# Substitutions in a minibinder against a Halobacteria transposase

The binder covered a mostly helical surface of a transposase from Halobacteria, where aromatic and aliphatic side chains lay among arginines, glutamates and short stretches of loop. All structures and changes in binding described here were predicted by computation, and none was checked by experiment.

Target sequence: MAEFDRLSEGIAWIDLSFVERDRTPRWAIEVGIRCHLAGMSLREVSKHLERFGVDRSHVAIHNWVHKADLQPISTVSADQLAVDEKMIRLHGQQFWLYGAVDPYTNEILHVSLYPTTTKQTTRWFLTDLHQRYRLNDVEFLVDDADYLGPVLAEDGYRFRVIRHGNRNAIERVFWEIERRTSSFANSFSNVALETAQNWLEAFAVYHNSRQT

Starting binder, 63 residues: DILEILISILKESKDNDDDDDFSKKKNKNNILFLMFIVFFYLEDSGDEEEFDEFQKYIFKFIQ

Co-folded model of the target and the binder:
Amino acid sequence: MAEFDRLSEGIAWIDLSFVERDRTPRWAIEVGIRCHLAGMSLREVSKHLERFGVDRSHVAIHNWVHKADLQPISTVSADQLAVDEKMIRLHGQQFWLYGAVDPYTNEILHVSLYPTTTKQTTRWFLTDLHQRYRLNDVEFLVDDADYLGPVLAEDGYRFRVIRHGNRNAIERVFWEIERRTSSFANSFSNVALETAQNWLEAFAVYHNSRQT
Amino acid sequence: DILEILISILKESKDNDDDDDFSKKKNKNNILFLMFIVFFYLEDSGDEEEFDEFQKYIFKFIQ
Repeated sequence: MAEFDRLSEGIAWIDLSFVERDRTPRWAIEVGIRCHLAGMSLREVSKHLERFGVDRSHVAIHNWVHKADLQPISTVSADQLAVDEKMIRLHGQQFWLYGAVDPYTNEILHVSLYPTTTKQTTRWFLTDLHQRYRLNDVEFLVDDADYLGPVLAEDGYRFRVIRHGNRNAIERVFWEIERRTSSFANSFSNVALETAQNWLEAFAVYHNSRQT
Repeated sequence: DILEILISILKESKDNDDDDDFSKKKNKNNILFLMFIVFFYLEDSGDEEEFDEFQKYIFKFIQ
């Protein structure tokens, strides 16, 4: 559906099922693909990934780019995902941040900004998440929010309402994002929603790289 | 180290390519994505002078 956040347009959430046996971290594959799409040669990408501790040839990177262009859906192996939304302010304007985090690995699977929060924006977020990952047996962990529980129930997802516990990871992610918005807002006045979304997706990759 | 390499490469990127507007926008978004990654690294490094310099660089690039 989509406003195609197409592979070639700035992908933070490339389906990586084709590389699950590659042992290369997903964040490194995403960085590598982005570098090449930004104009860097495959051999230069290979050299720079080596400095990140990722020893892959330019042929491997070529294959990543080619297979990502074919867009297979990734299967998430996590049993549970924490999902939440929170209002944040950028440039004095309110936006609604949605996030999905694996509570055991602390990895961010998806983040998005919307100008409002409704059942429809909630459904858009969950649809985008499901399009990027196959989530057939995942139990969603949500709080007592107005829209997440009802939309999950209406759309047939497994979920559980939790006030504490396995939601610490997503609360920490939201705190980190919110803390960093002051640096972003002060330096990037009049930033379009597209740029703010790009910033969030880059943060997710950065965050995930630090989770090992 | 790796941040210096990324910054150097991004500063030396091909400017003034005669790509069409659609291809130029795609390339810009991917470059900006990488710049934001460097931005987060510098923000966490504690080197305020380098962070401030890079913020100015990103601001110019967005315009």

Binder helix 1 lay against target Met40, His48, Arg51 and Phe52. Helix 2 ran across the site from target Arg34 to Arg180, covering Trp199, Ala202 and Tyr206, and helix 3 met target Ser183, Ser187 and Phe188. Each round altered the parent, meaning the best design up to that point, and was judged against it.

## The tip of helix 1 and the face of helix 2

In round 1, I2T was predicted to impair binding severely. Binder Ile2, at the start of helix 1, had rested against target Phe52. Threonine is smaller and more polar, and probably made a poorer partner for that ring. The variant could not be placed reliably on the target, so its contacts were unknown, and the parent was kept.

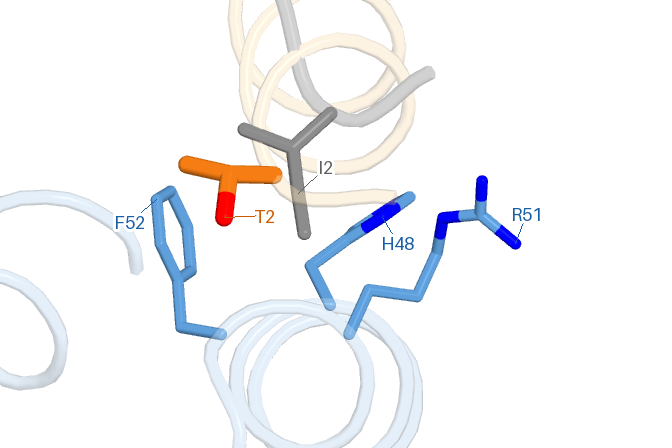
I2T overlaid on the parent's pose, with the old side chain gray, the new one orange and target His48, Arg51 and Phe52 blue. The close-ups each come from a single predicted structure, whose polar contacts are dashed; the text follows the consensus of the predictions, so the two can differ.

Round 2 combined N29Q and I37R in helix 2 and was computed to be strongly unfavorable. Binder Asn29 had formed hydrogen bonds with target Glu194 and, through its own backbone, Asn198, while Ile37 had covered target Ala202 and Val205. No dependable binding arrangement emerged, and the pair was dropped. A long, charged arginine on a nonpolar patch was a plausible cause, although its effect was not separated from that of N29Q.

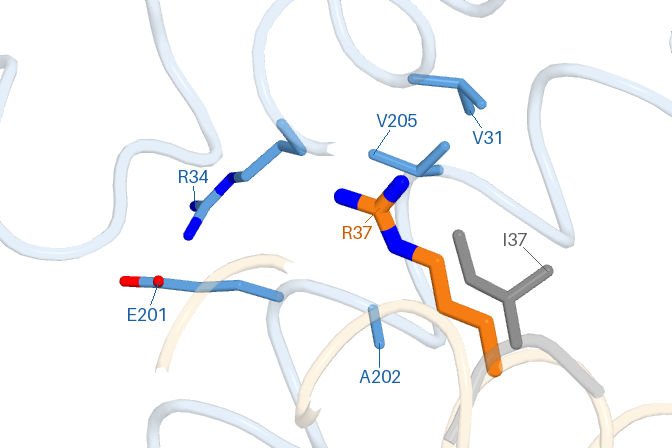
I37R overlaid on the parent's pose, near target Arg34, Ala202 and Val205.

The round 3 substitutions, F36A, F40L, F51M and I58L, were expected to reduce affinity greatly. In helix 2, binder Phe36 had sat among target Phe184, Phe188, Thr195, Asn198 and Trp199, whereas alanine reached only Trp199. Binder Leu40 kept most of the Phe40 contacts but lost target Ala202. In helix 3, Leu58 only grazed target Phe188, and Met51 gave up a marginal contact with target Ser183. The binder shifted, probably because less hydrophobic bulk held it in place, and the set was discarded.

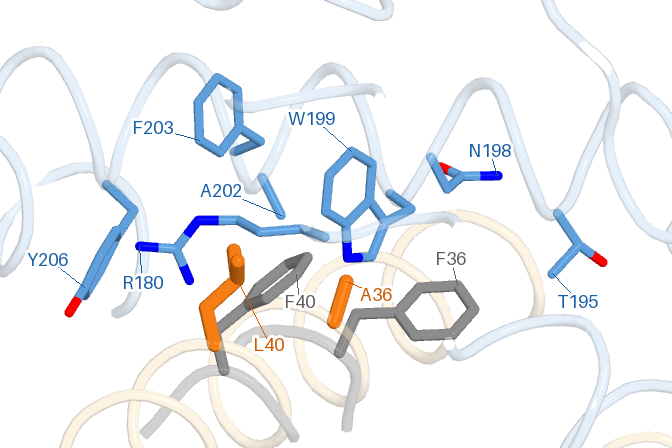
F40L and F36A, with target residues including Arg180, Trp199, Ala202 and Tyr206.

Round 4 introduced F33V and F36L, which were predicted to impair binding. Binder Phe33 had spanned target Arg34, Asn198, Glu201, Ala202 and Val205, but valine retained only Arg34. Binder Leu36 lost target Phe184 and Thr195 while gaining Ala202. The binder again moved, and its Ile2 and Leu6 left target Phe52. The smaller side chains apparently filled this surface less well than the rings, and the parent stood.

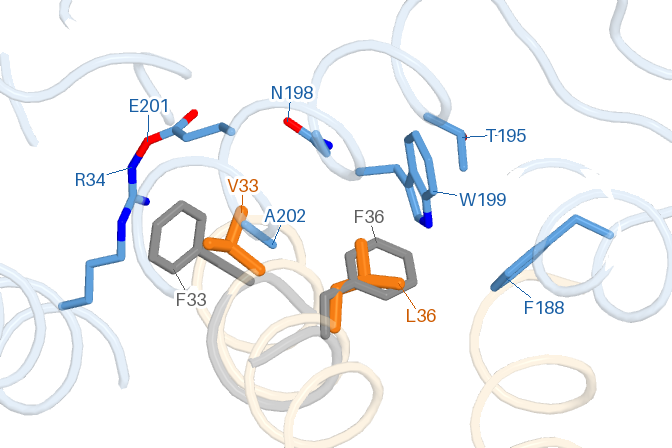
F36L and F33V, with target residues including Arg34, Phe188, Asn198 and Trp199.

## Helix 3 and the surface around target Phe188

In round 5, Q55K was predicted to improve binding. Binder Gln55, in helix 3, had made hydrogen bonds to target Ser187 and the backbone of Ser183. Lysine instead lay along Ser187, while binder Phe59 gained contact with target Phe188 and binder Ile9 with target Cys35. No salt bridge appeared, so the benefit may have come from closer overall packing. This variant became the parent.

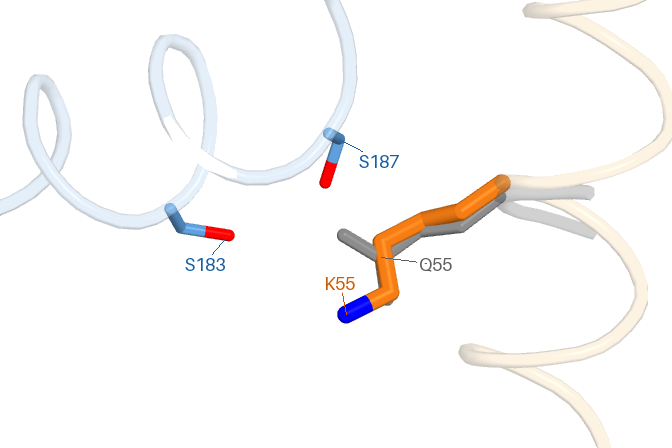
Q55K beside target Ser183 and Ser187.

Round 6 brought together I5V, L32I, E43R and F59I, a set computed to be highly unfavorable. In the parent, binder Ile5 contacted target His48, Arg51 and Phe52, Leu32 skimmed target Thr195 and Asn198, and Phe59 met target Phe188. Binder Glu43 formed a salt bridge with target Arg180, which an arginine would be likely to repel. The variant had no reliable placement to support that inference, and the other substitutions could also have contributed. None was retained.

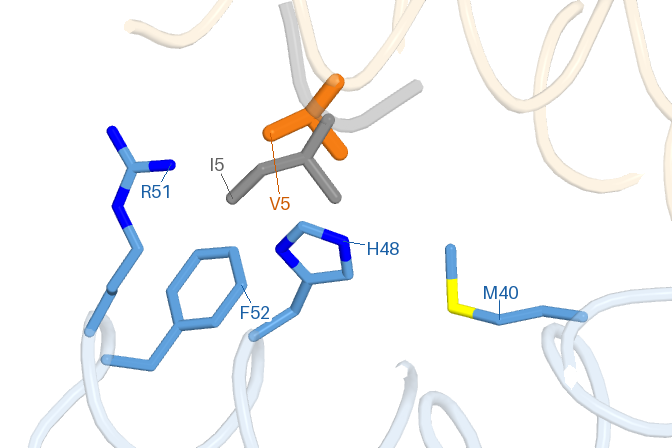
I5V overlaid on the parent's pose, near target His48, Arg51 and Phe52.

In round 7, I7F, S13V, F39Y and I62L were together expected to enhance affinity. Binder Ser13 had scarcely reached target Ala38, whereas valine settled against Ala38 and Met40, a suitably nonpolar spot. Binder Tyr39 kept the contact with target Phe188 and added Trp199 and a hydrogen bond to the Phe184 backbone. Binder Leu62 reached target Thr195 as well as Phe188, while position 7 stayed out of lasting contact. Binder Lys55 also replaced Glu43 as a hydrogen-bond partner of target Ser183. No single substitution could be credited, and all four were carried forward.

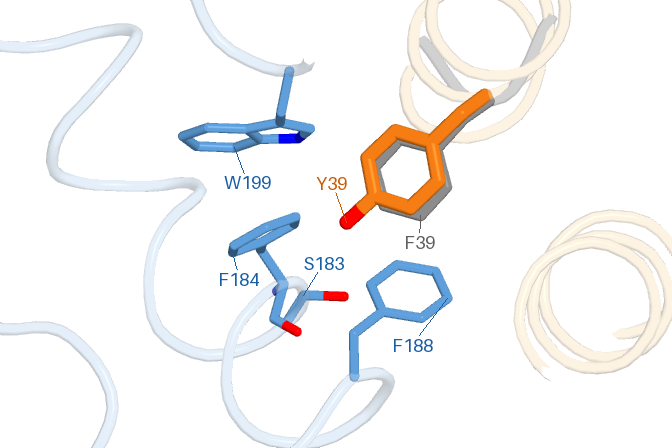
F39Y among target Ser183, Phe184, Phe188 and Trp199.

## The rim and adjoining positions

Round 8 tested K26D, which was computed to be about neutral. Binder Lys26, early in helix 2, had leaned on target Ser8, and aspartate only brushed target Ser8 and Glu9. Tolerance of a charge reversal suggested that this contact contributed little. The parent was retained.

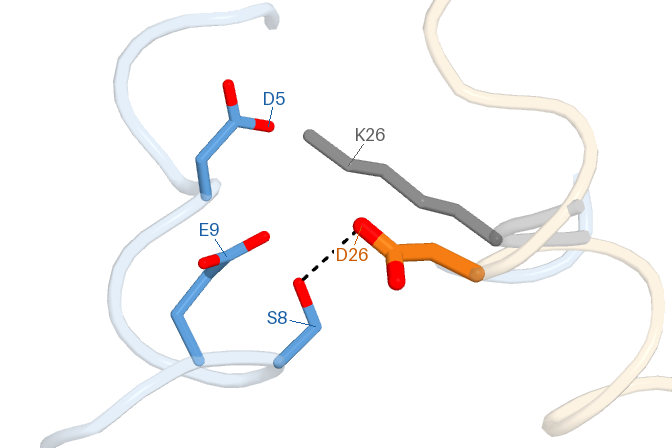
K26D near target Asp5, Ser8 and Glu9.

In round 9, I5S, S8D, K26H and F33L were predicted to leave binding essentially unchanged. Binder Ser5 stayed against target Arg51 and Phe52, and binder Asp8 turned a faint contact with Arg51 into a salt bridge. Binder His26 had no persistent partner, and Leu33 kept only target Arg34 and Ala202 from the broad footprint of Phe33. Gains and losses may have offset one another. The set was not adopted.

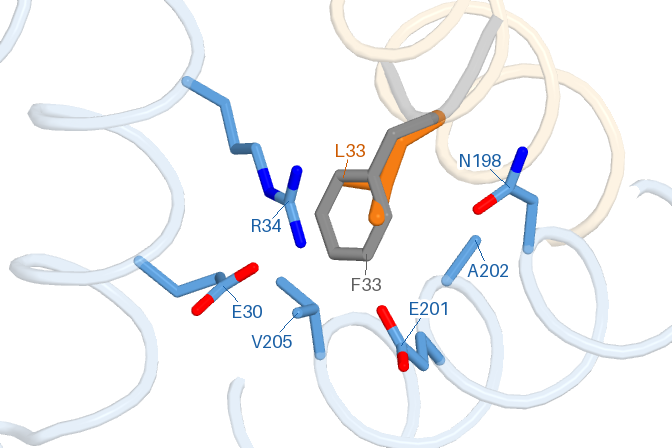
F33L with target residues including Arg34, Asn198, Ala202 and Val205.

K26R, in round 10, was expected to have little effect on affinity. Arginine preserved the lysine's contact with target Ser8 and added a hydrogen bond to it, while binder Asn16 lost its bond to the backbone of target Gly39. Hydrogen bonds at a rim compete with water, which may explain the lack of benefit. Lys26 stayed in the parent.

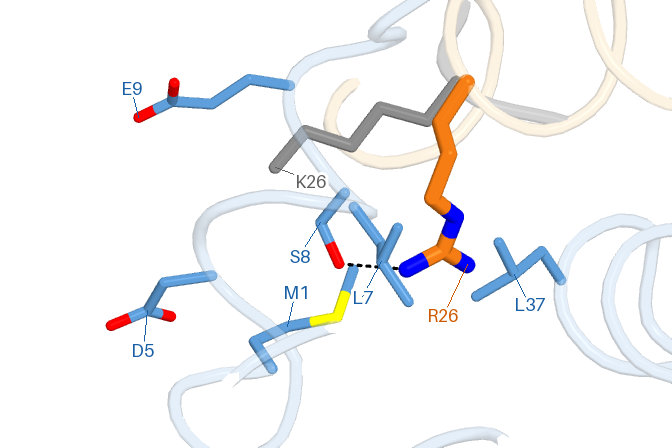
K26R near target Asp5, Ser8, Glu9 and Leu37.

Round 11 made S8V in binder helix 1 and was computed to be roughly neutral. The serine had been at the edge of contact with target His48 and Arg51. Valine lay more fully against His48, but binder Glu12 lost contact with target Glu44. The added nonpolar contact seemed to bring no net advantage, and the substitution was not kept.

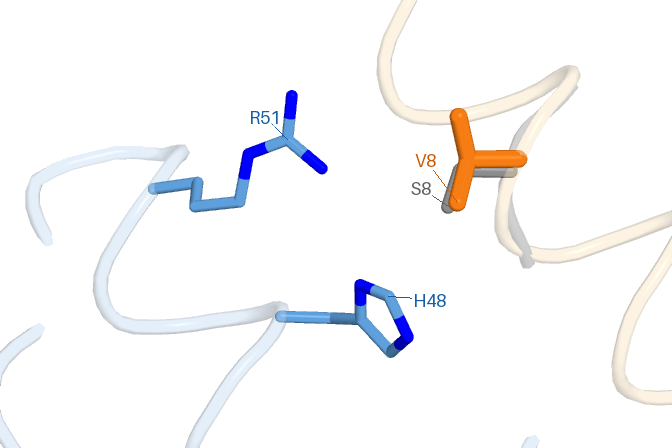
Binder S8V beside target His48 and Arg51.

Round 12 paired K11S with F59W and was predicted to improve binding. Neither lysine nor serine at binder position 11, in helix 1, engaged the target consistently. In helix 3, Trp59 lay against target Phe188, as Phe59 had. The larger ring may have covered Phe188 better, but the contacts did not explain the gain, particularly as binder Asn16 and Lys26 lost interactions. Both substitutions passed into the parent.

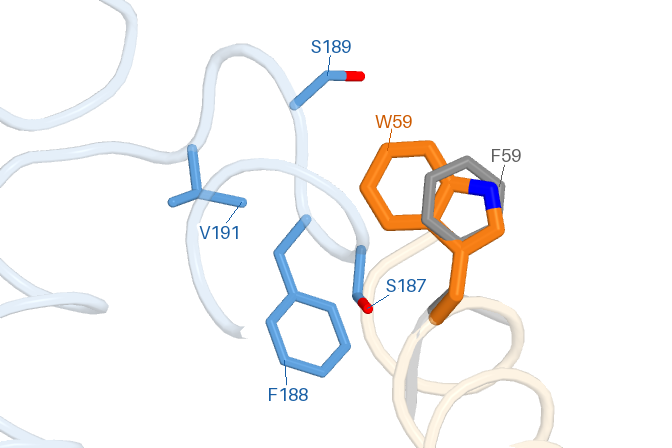
F59W beside target Ser187, Phe188, Ser189 and Val191.

## The surfaces around target Ala38 and Tyr206

In round 13, I5W, N27W, N30Y and K55H were expected to reduce affinity sharply. Binder Asn27 had adjoined target Ala38, and Asn30 had fitted against target Arg34, Leu37 and Ala38, with a hydrogen bond to Arg34. Binder Ile5 had met target Arg51 and Phe52, and Lys55 had engaged target Ser183, Ser187 and Phe188. Bulky rings may have crowded these sites, but the modelled complex was too uncertain to show this. The parent was kept.

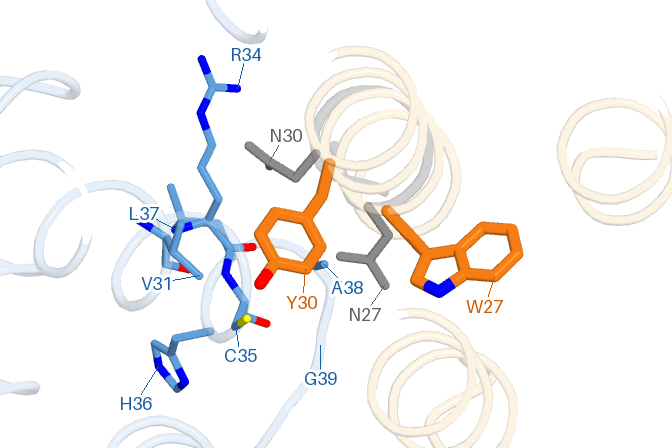
N30Y and N27W overlaid on the parent's pose, near target Arg34, Leu37 and Ala38.

The round 14 pair, N27Q and I37L, was predicted to make little difference to binding. Binder Gln27 stayed on target Ala38 and added a hydrogen bond to its backbone. Binder Leu37 kept target Val205 and exchanged Ala202 for Tyr206. This patch appeared to accept another aliphatic side chain of the same size, but the pair was not carried forward.

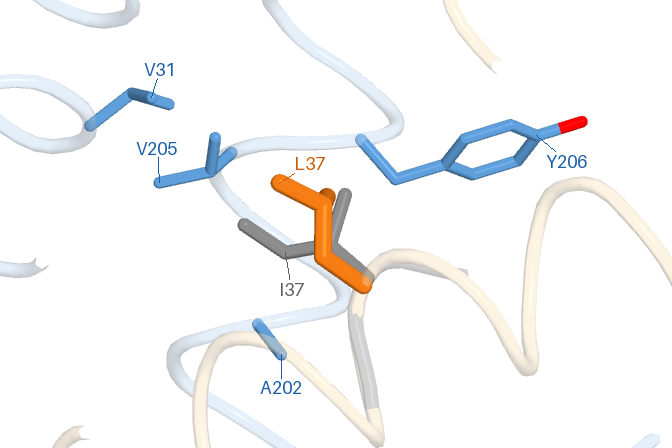
I37L among target Val31, Ala202, Val205 and Tyr206.

Round 15 combined L32F, F40H, D44E and K55Y and was computed to be strongly unfavorable. Binder Phe40 had been set among target Arg180, Trp199, Ala202, Phe203 and Tyr206, of which the more polar histidine retained only Tyr206. Binder Glu44, despite keeping the charge of Asp44, lost the salt bridge to target Arg180 and the hydrogen bond to Tyr206. Binder Tyr55 had no lasting contact, and position 32 remained marginal. The binder shifted, and a new salt bridge from its Glu43 to target Arg179 apparently could not compensate. The set was rejected.

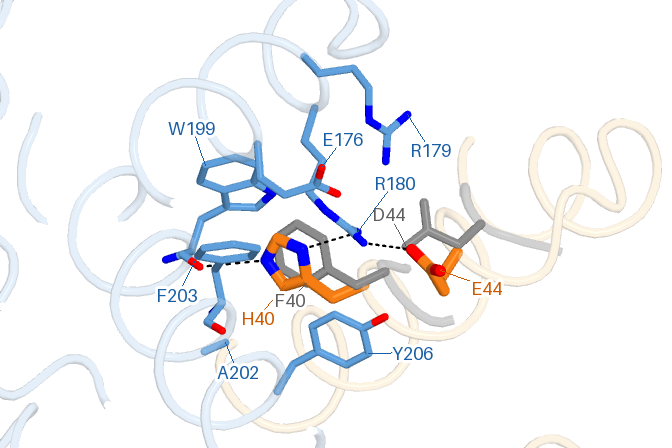
F40H and D44E, with target residues including Arg179, Arg180, Trp199 and Tyr206.

In round 16, I9L and Y41M were predicted to impair binding. In helix 1, Leu9 kept target Cys35 and Met40 but lost the isoleucine's contacts with His48 and Phe52. In helix 2, Met41 still met target Tyr206 but lacked the tyrosine's hydrogen bond to target Ser209. Altered branching, the missing hydroxyl or both may have been responsible, and the parent was unchanged.

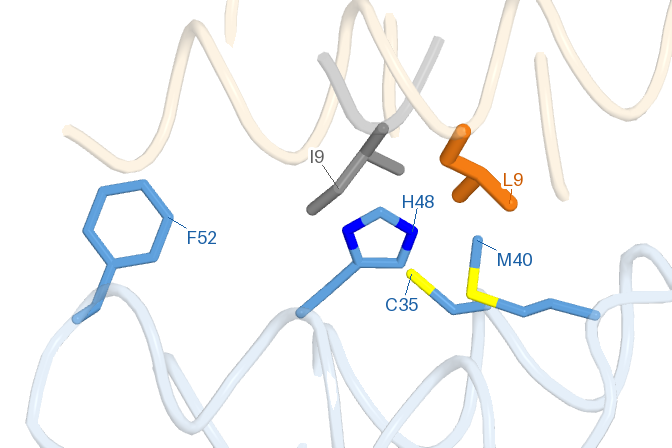
I9L among target Cys35, Met40, His48 and Phe52.

## The interface as a whole

The best design came from round 12 and carried I7F, K11S, S13V, F39Y, Q55K, F59W and I62L. Together these were predicted to improve binding greatly over the start.

Final binder: DILEILFSILSEVKDNDDDDDFSKKKNKNNILFLMFIVYFYLEDSGDEEEFDEFKKYIWKFLQ

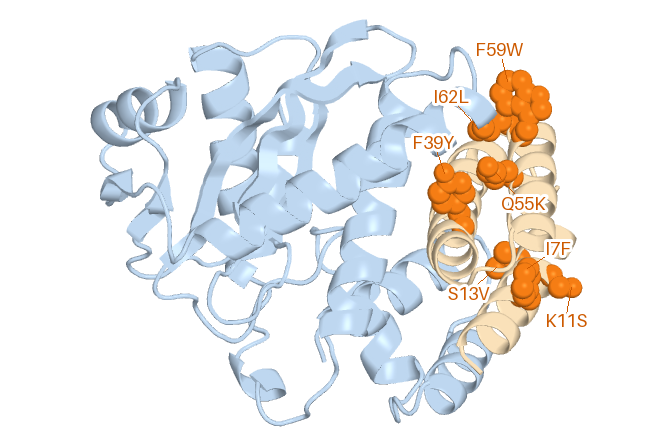
The final complex, with the target pale blue, the binder pale orange and the side chains that differ from the start as orange spheres.

The predictions favored an aromatic face on binder helix 2, with Phe33, Phe36 and Phe40 covering the target surface around Trp199 and Ala202, and an aliphatic residue at position 37. Beside them, binder Tyr39 met target Phe188 and Trp199, Tyr41 bonded to target Ser209, and the acidic Glu43 and Asp44 paired with target Arg180. On helix 1, the favored design placed branched nonpolar residues, notably Ile2, Ile9 and Val13, along target Phe52, Cys35 and Met40. On helix 3, it had Lys55 by target Ser183 and Ser187, and hydrophobic Ile58, Trp59 and Leu62 around target Phe188. Binder positions 8 and 26 tolerated varied chemistry.

The predictions disfavored threonine at binder position 2. They also disfavored combinations that shrank several helix 2 rings, put arginine at 37 or 43, placed large rings at 27 and 30, or replaced Phe40 along with Asp44 or Ile9 along with Tyr41. Because those substitutions came in groups, each individual warning remained an inference.